Side-chain changes in a minibinder against a DUF3885 domain-containing protein

The target is a DUF3885 domain-containing protein from Planctomycetia, or possibly one domain of it: MKFEAFWRSEFPTCAAIPYLLRDAYPERWVRFHSLPESKRYAENETEYQIILHRHNAVLDQLATQDVPLLLASTEFGETTTPTRADSPLVALDPSARCDWTFKADPADSENYYRYLFISEWKWKPGIFDPILRLVADWKIVDTMIVCPTANWICHPYNGGADFILPNRQSRDQLKARFADWLSSHPRGF

The starting binder has 63 residues in three helices: DESRELKKLIYQFKSEFLANYPDKEDKKDAWNRFKEAAESLLDNWKNGSPEEFKKELKKLLEK

Predicted complex (target, then binder):
Amino acid sequence: MKFEAFWRSEFPTCAAIPYLLRDAYPERWVRFHSLPESKRYAENETEYQIILHRHNAVLDQLATQDVPLLLASTEFGETTTPTRADSPLVALDPSARCDWTFKADPADSENYYRYLFISEWKWKPGIFDPILRLVADWKIVDTMIVCPTANWICHPYNGGADFILPNRQSRDQLKARFADWLSSHPRGF
Amino acid sequence: DESRELKKLIYQFKSEFLANYPDKEDKKDAWNRFKEAAESLLDNWKNGSPEEFKKELKKLLEK
């Protein structure tokens, strides 16, 4: 199945750029911070373990053992010919194939592109830990973990993770379950 | 080359910035200020490494 077709069917109002999902689907969106006090960067292994624990706990609430997931990762380049040769993901995600190439910024006249690489994974806790460490270190951006059958998205970023749930009710349930990791910000950022 | 790597880092910075910024309305003004600063940094960048450029971008994000 082509990821572009799936995305256009399920998220028709939003480009496949994960930071846009918050504004496109606000009733489905929730954010959990990865470290106490909204700390952005881990400074030691104990803090990395907090980041990993928090992300795995939320993912494990959403995914059962061996459920199929997609990893959608973004690379950037100046041509329409996709590559990830310089990406740290080459070794960690060798089966990924580029499914979708599009302009990095539709409003920008420059020829600069996003390459969306897709790979298939089966859920178990910890399976994404090496990738989550790259995210936490700002070595990769715009990576999504997608469950097509249950229609949720996880967008881990440097500082936390955004989740887009199938509907407001499931979003509210997840938000309540992990309330200790919400931001103190009035709107949840 | 290095110019291509720096441009890639600016797009990656945009993604990190927009993922982290707390308010949509604040986001437009803050992004414009950061964009101007990042473009100025790029225009004045001499022979520093991509890692040094990334450290300078992190300072802009912290402000």

The site mixes aromatic and charged surfaces. Binder helix 1 runs across target Y112, F76, V141, W138, Y19 and Y157, pairing its basic residues with target E75, E78, D105 and E110. The following loop and helix 2 reach target F189, R22 and D23, while helix 3 rests against target W138 and Y41. All structures and outcomes here come from computed predictions of the interface, with no affinity measured.

Round 1 tries E16Q+A19S+K27R and comes out about level with the starting design, which remains the current lead. Binder Q16 gives up the glutamate's salt bridge to target R40 and hydrogen bonds to target Y41 and W138, bonding instead to target N158. Binder S19 trades packing against target Y157 for a backbone hydrogen bond to target R22, and R27 preserves the salt bridge to target D23. Gains and losses may cancel.

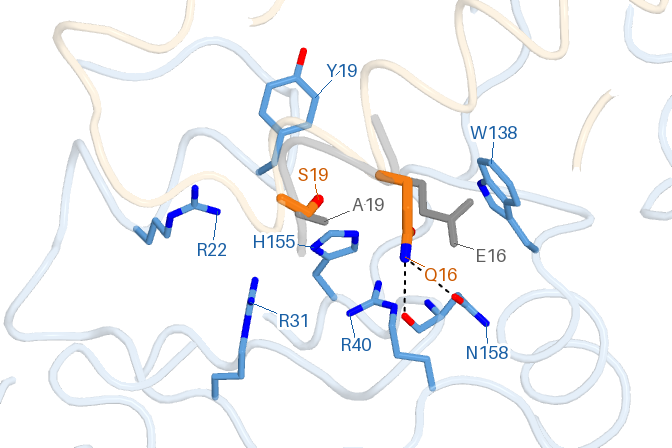
E16Q and A19S near target R22, R31, R40 and N158, with old side chains gray, new ones orange and target residues blue. Each close-up shows one of several predicted models, with close polar atoms joined by dashes; the text goes by what most predictions agree on, which may be fewer bonds.

In round 2, Y11W+L57R falls behind in the prediction. Binder Y11 had nestled against target F76, A104 and Y112 while hydrogen bonding to D108, and binder L57 had touched target W138. The variant cannot be placed reliably, so its contacts are unknown. Putting a charge into the hydrophobic contact with W138 is one plausible cost.

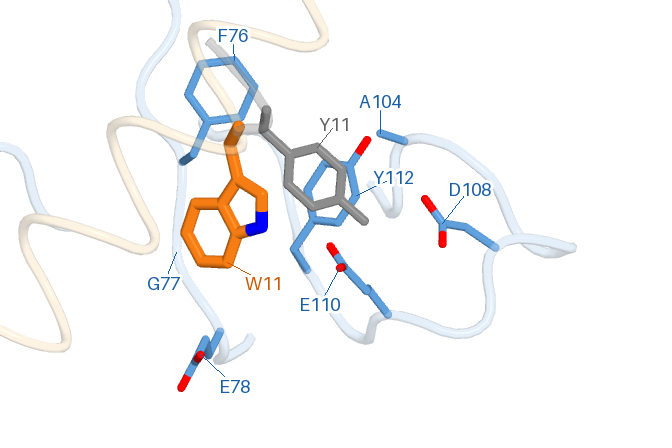
Y11W among target F76, A104, D108 and Y112.

Round 3, A19S+N20S+D29K+K54Y, also comes out behind, without a dependable model of the complex. In the current lead, binder A19 and N20 lie against target Y157, K54 bonds to the backbone of target W138, and D29 has no lasting partner. Disturbing helix 1's end or helix 3's hold could each explain the result.

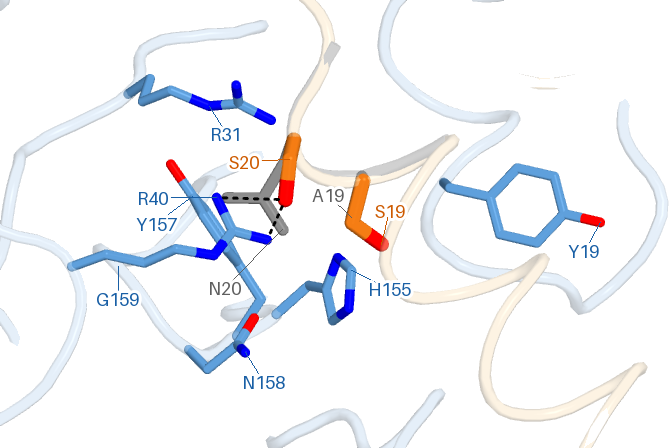
A19S and N20S beside target R31, R40 and Y157.

Round 4 introduces K7F+K14Q+P22R, and the design trails the current lead. Neutral replacements cannot keep the salt bridges from binder K7 to target E110 and from K14 to target D105. The binder loop also loses the rigid proline that leaned on target F189. No trustworthy binding geometry emerges to distinguish these possible causes.

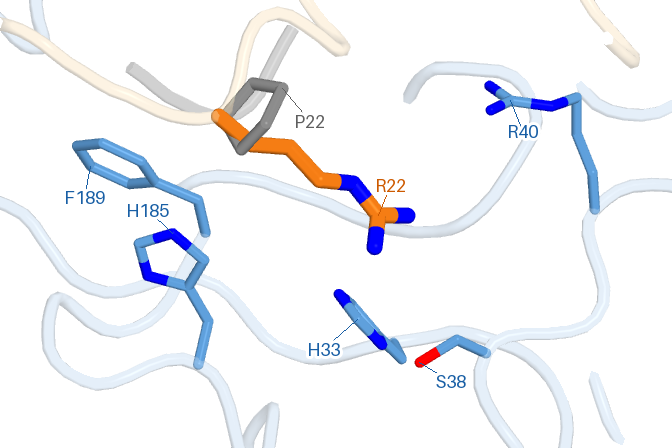
P22R near target R40, H185 and F189.

With Y11I+K14S, round 5 ends behind. Isoleucine lacks the ring and hydroxyl that binder Y11 offered target F76, Y112 and D108, and serine cannot form a salt bridge with target D105. Those losses are a likely explanation, although the variant's placement is too uncertain to confirm it.

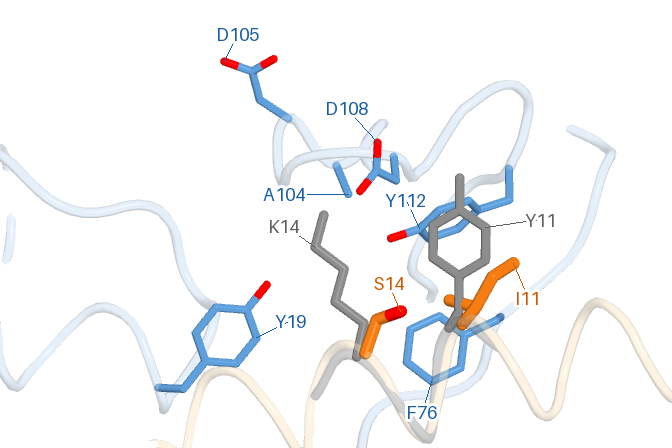
Y11I and K14S with target F76, D105, D108 and Y112.

Round 6 tests Q12M+N20T+E62D, which comes out ahead and becomes the current lead. Binder Q12 had touched target F76 and V141. M12 lies along target W138, K139, I140 and V141 and adds a backbone hydrogen bond to W138. Binder T20 retains contact with target R40 and Y157, while P22 gains target H185. A flexible nonpolar chain seems well suited to the patch at position 12, but its contribution is not isolated from the other changes.

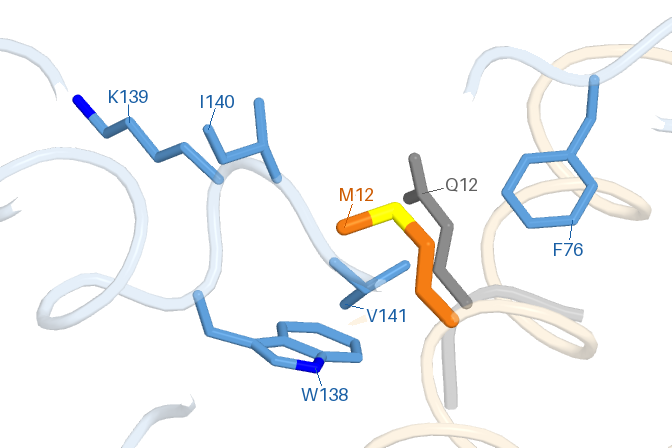
Q12M beside target W138, K139, I140 and V141.

In round 7, M12V+A19Y+Y21D lands far behind, with no reliable bound arrangement. Valine shortens the binder side chain that reached target W138, tyrosine adds bulk where alanine fitted against target Y157, and aspartate replaces a loop residue that grazed target R22. Lost packing and crowding are both reasonable suspects.

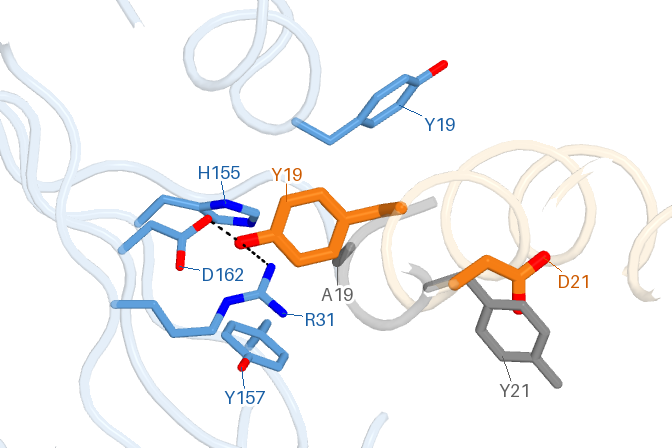
Binder changes A19Y and Y21D near target Y19, R31, H155 and Y157.

Round 8, K8L+Y11W, finishes roughly level and is not kept. Binder L8 still touches target F76 but loses the salt bridge to target E75. W11 keeps target F76 and Y112 without the tyrosine's hydrogen bonds, and the bridge from binder K7 to target E110 also goes. The contacts do not explain why these losses cost so little.

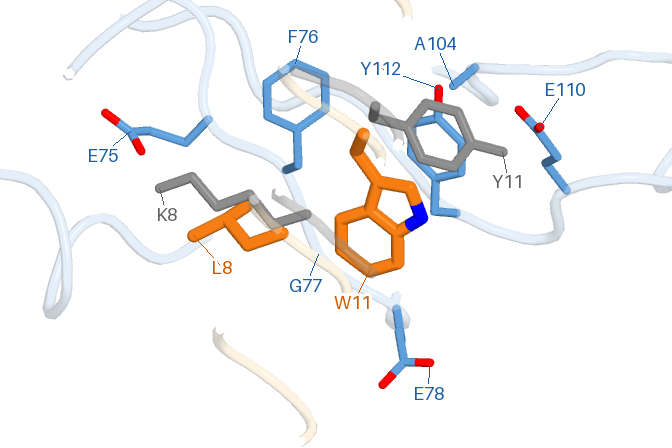
Y11W and K8L with target E75, F76, E110 and Y112.

Round 9 brings L18F+A19S+K27R, and the prediction puts it ahead, so all three changes carry forward. Binder F18 meets target Y19 as leucine did, and S19 retains alanine's contacts with target R31 and Y157. Binder K27 had been close to the like-charged target R22, whereas R27 only brushes target D23. Since A19S and K27R also appeared in the level result of round 1, aromatic packing by F18 is an attractive but unproven explanation.

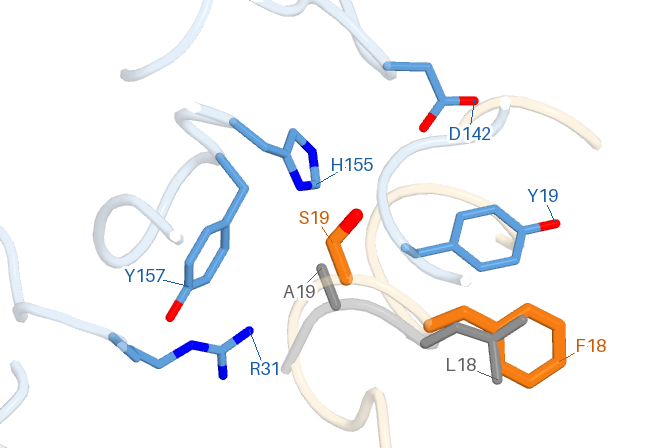
A19S and L18F beside target Y19, R31 and Y157.

In round 10, K7Y+Y11W+E16Q comes out behind. Binder Y7 exchanges a salt bridge with target E110 for packing. W11 leaves target A104 and Y112 for T74, V141 and D142, and binder K8 loses its bridge to target E75. Binder Q16 keeps the glutamate's contacts, which suggests that the trouble lies around positions 7 and 11.

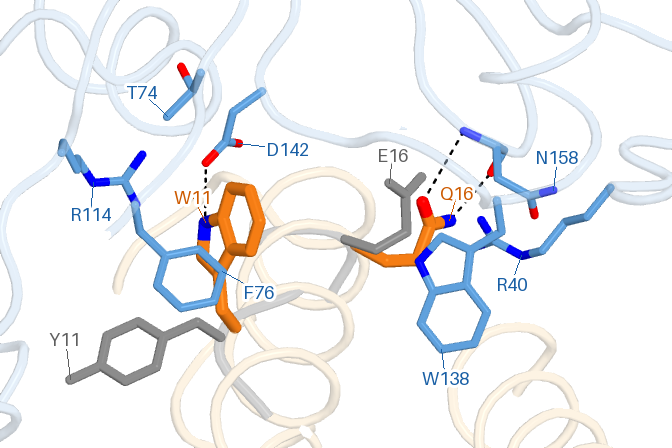
Y11W and E16Q with target T74, F76, W138, D142 and N158.

Round 11 combines K8E+R27L+K54R+D62P and falls behind. Binder E8 turns an attraction to target E75 into a meeting of like charges, and R54, still against target W138, sits near the positive target K139. Binder P62 loses the aspartate's contact with target Y41, while position 27 stays peripheral. Repulsion probably contributes, despite some contacts gained elsewhere.

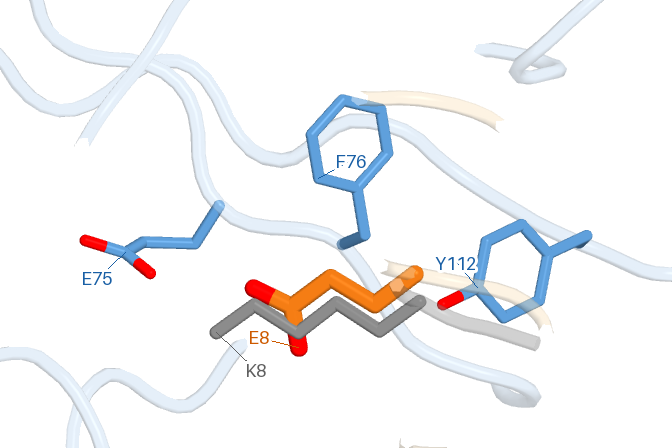
K8E near target E75, F76 and Y112.

For round 12, M12Q+K24R+D26S+R27G leaves the design behind the current lead. Restoring glutamine at binder position 12 keeps target V141 but gives up target W138 and K139, consistent with a preference for methionine. Binder D26 had also paired with target R187 and touched F189, and none of the new helix 2 residues holds a steady contact. Either region could account for the decline.

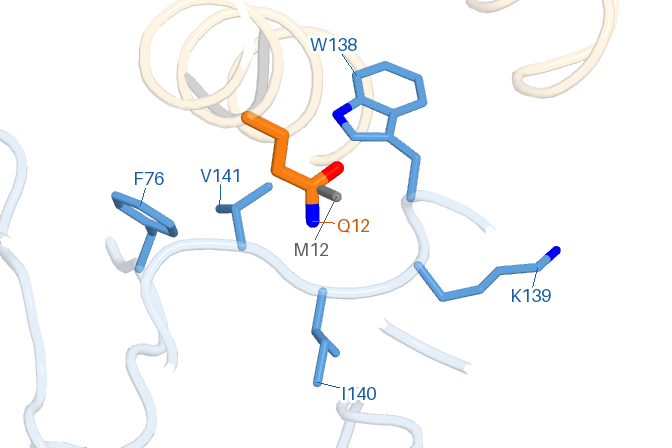
M12Q beside target W138, K139 and V141.

Round 13 tries E16R+F18A+L61F and comes out behind. Binder R16 reaches target Y41, but it loses the hydrogen bond to target N158 and brings positive charge near target R40. A18 offers target Y19 much less surface than phenylalanine, and F61 lacks the leucine's contact with target W138. Charge mismatch and reduced packing may both matter.

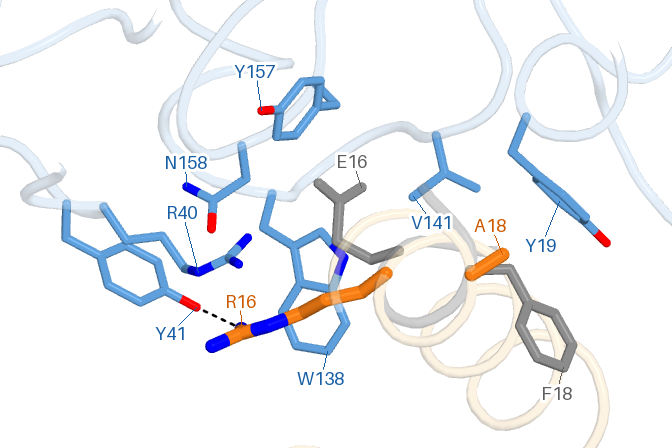
E16R and F18A among target Y19, R40, Y41, W138 and N158.

In round 14, E5K+E16Q moves far ahead in the prediction and becomes the current lead. Local contacts explain little: binder position 5 has no steady partner before or after, and Q16 meets target W138 and N158 just as E16 did. Elsewhere, target R40 leaves binder T20 for a salt bridge with D62, and binder F18 gains a backbone hydrogen bond to target R22. Both changes make the binder more positive, which may suit the acidic side of the site. E16Q brought no gain in its earlier combinations, so it cannot take the credit alone.

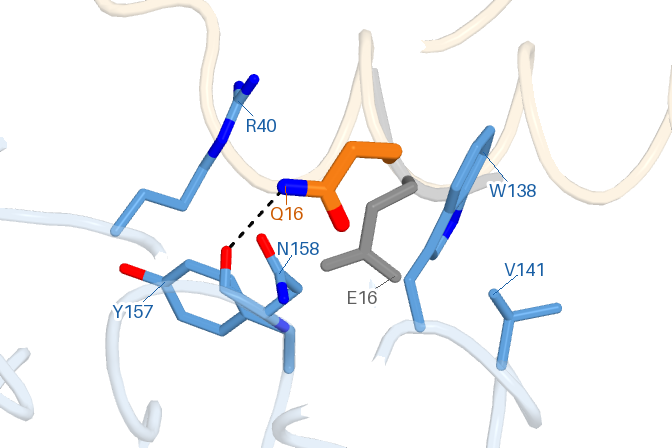
E16Q near target R40, W138 and N158.

Round 15, R4K+Y21I+K54H, drops far behind. Binder K4 loses the arginine's salt bridge to target D86, and I21 loses a backbone hydrogen bond to target R22. H54 has neither the lysine's packing against target W138 nor its bond to that residue's backbone, and binder K58 parts from target Y41. A loosened helix 3 is one possible cause.

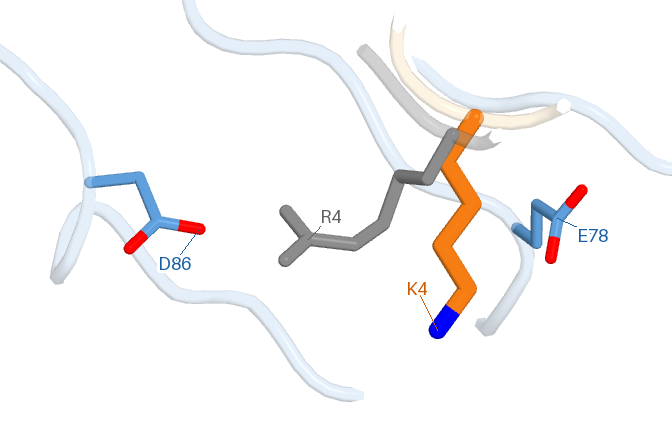
R4K with target E78 and D86.

With R4N+L61Q, round 16 finishes behind. Binder N4 replaces the salt bridge to target D86 with contacts to target E78 and Y112. The polar Q61 no longer touches target W138, and the binder also loses K54's hydrogen bond to W138 and K58's contact with target Y41. The gains on helix 1 apparently fail to offset these losses.

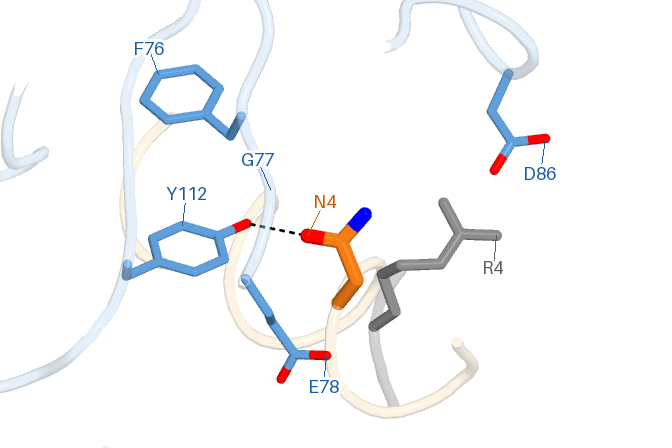
R4N near target E78, D86 and Y112.

Round 17 applies Q16L+T20K+K58M+D62V and comes out far behind. Binder L16 stays against target W138, but its side chain cannot hydrogen bond to target N158. K20 places a positive charge beside target R40 just as V62 removes that arginine's salt-bridge partner, and M58 hardly reaches target Y41. Together the changes appear to spoil the polar match around R40 and N158.

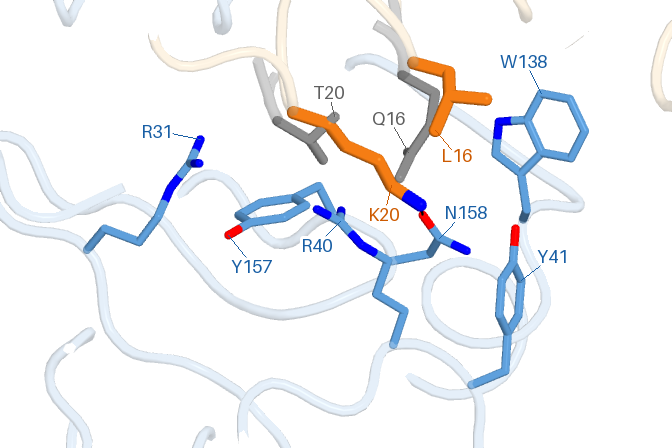
T20K and Q16L beside target R40, W138, Y157 and N158.

In round 18, R4K+Y21I+N32P+F34K comes out ahead and is kept. Binder K4 pairs with target E78 in place of the arginine's D86, while I21 retains the backbone hydrogen bond to target R22 and adds packing against target F189. Binder M12, Q16 and T20 gain hydrogen bonds to target W138, N158 and R31, respectively. Positions 32 and 34 make no steady target contact, so any effect is presumably indirect. Round 15 shared R4K+Y21I, which points to K54H as its liability, although help from N32P+F34K could also explain the difference.

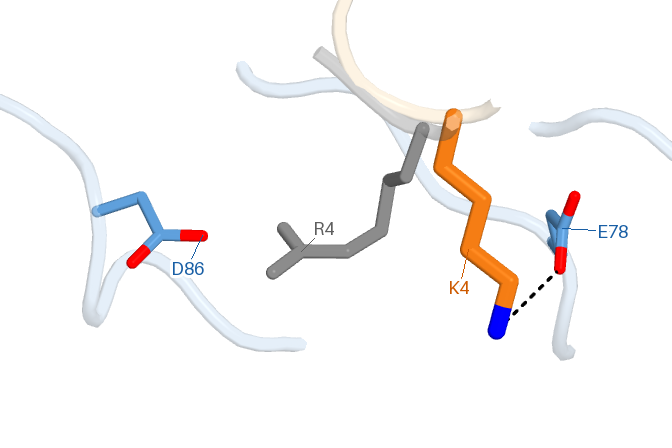
R4K beside target E78 and D86.

The round 18 design is the best overall, far ahead of the start and with a confidently predicted interface. It carries R4K+E5K+Q12M+E16Q+L18F+A19S+N20T+Y21I+K27R+N32P+F34K+E62D, giving this sequence: DESKKLKKLIYMFKSQFFSTIPDKEDRKDAWPRKKEAAESLLDNWKNGSPEEFKKELKKLLDK

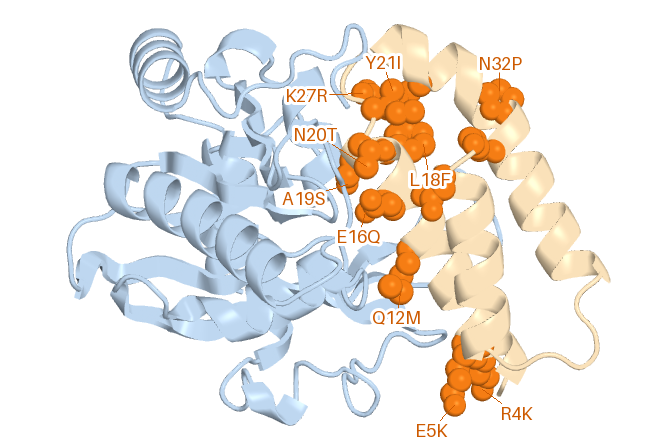
The whole final complex, with the target pale blue, the binder pale orange and side chains that differ from the start shown as orange spheres.

The predictions favor a binder whose first helix carries most of the interface, though each preference is inferred from changes made in groups. Basic side chains at binder positions 4, 7, 8 and 14 complement target E78, D108 and E110, E75, and D105, respectively. Tyrosine at 11 fits against target F76 and Y112, methionine at 12 spans target W138 and V141, and phenylalanine at 18 meets target Y19. A neutral amide at 16 suits target N158, while small residues at 19 and 20 sit against target Y157 and make backbone hydrogen bonds to target R31. On helix 3, the favored arrangement has K54 and L61 against target W138, K58 against target Y41, and D62 paired with target R40.

The combinations that fare worse in the predictions suggest avoiding an acid at binder position 8, positive charge at 16 or 20, a bulky ring at 19, and substitutions that pull position 12 or helix 3 away from target W138. Tryptophan at 11 at best leaves the design level.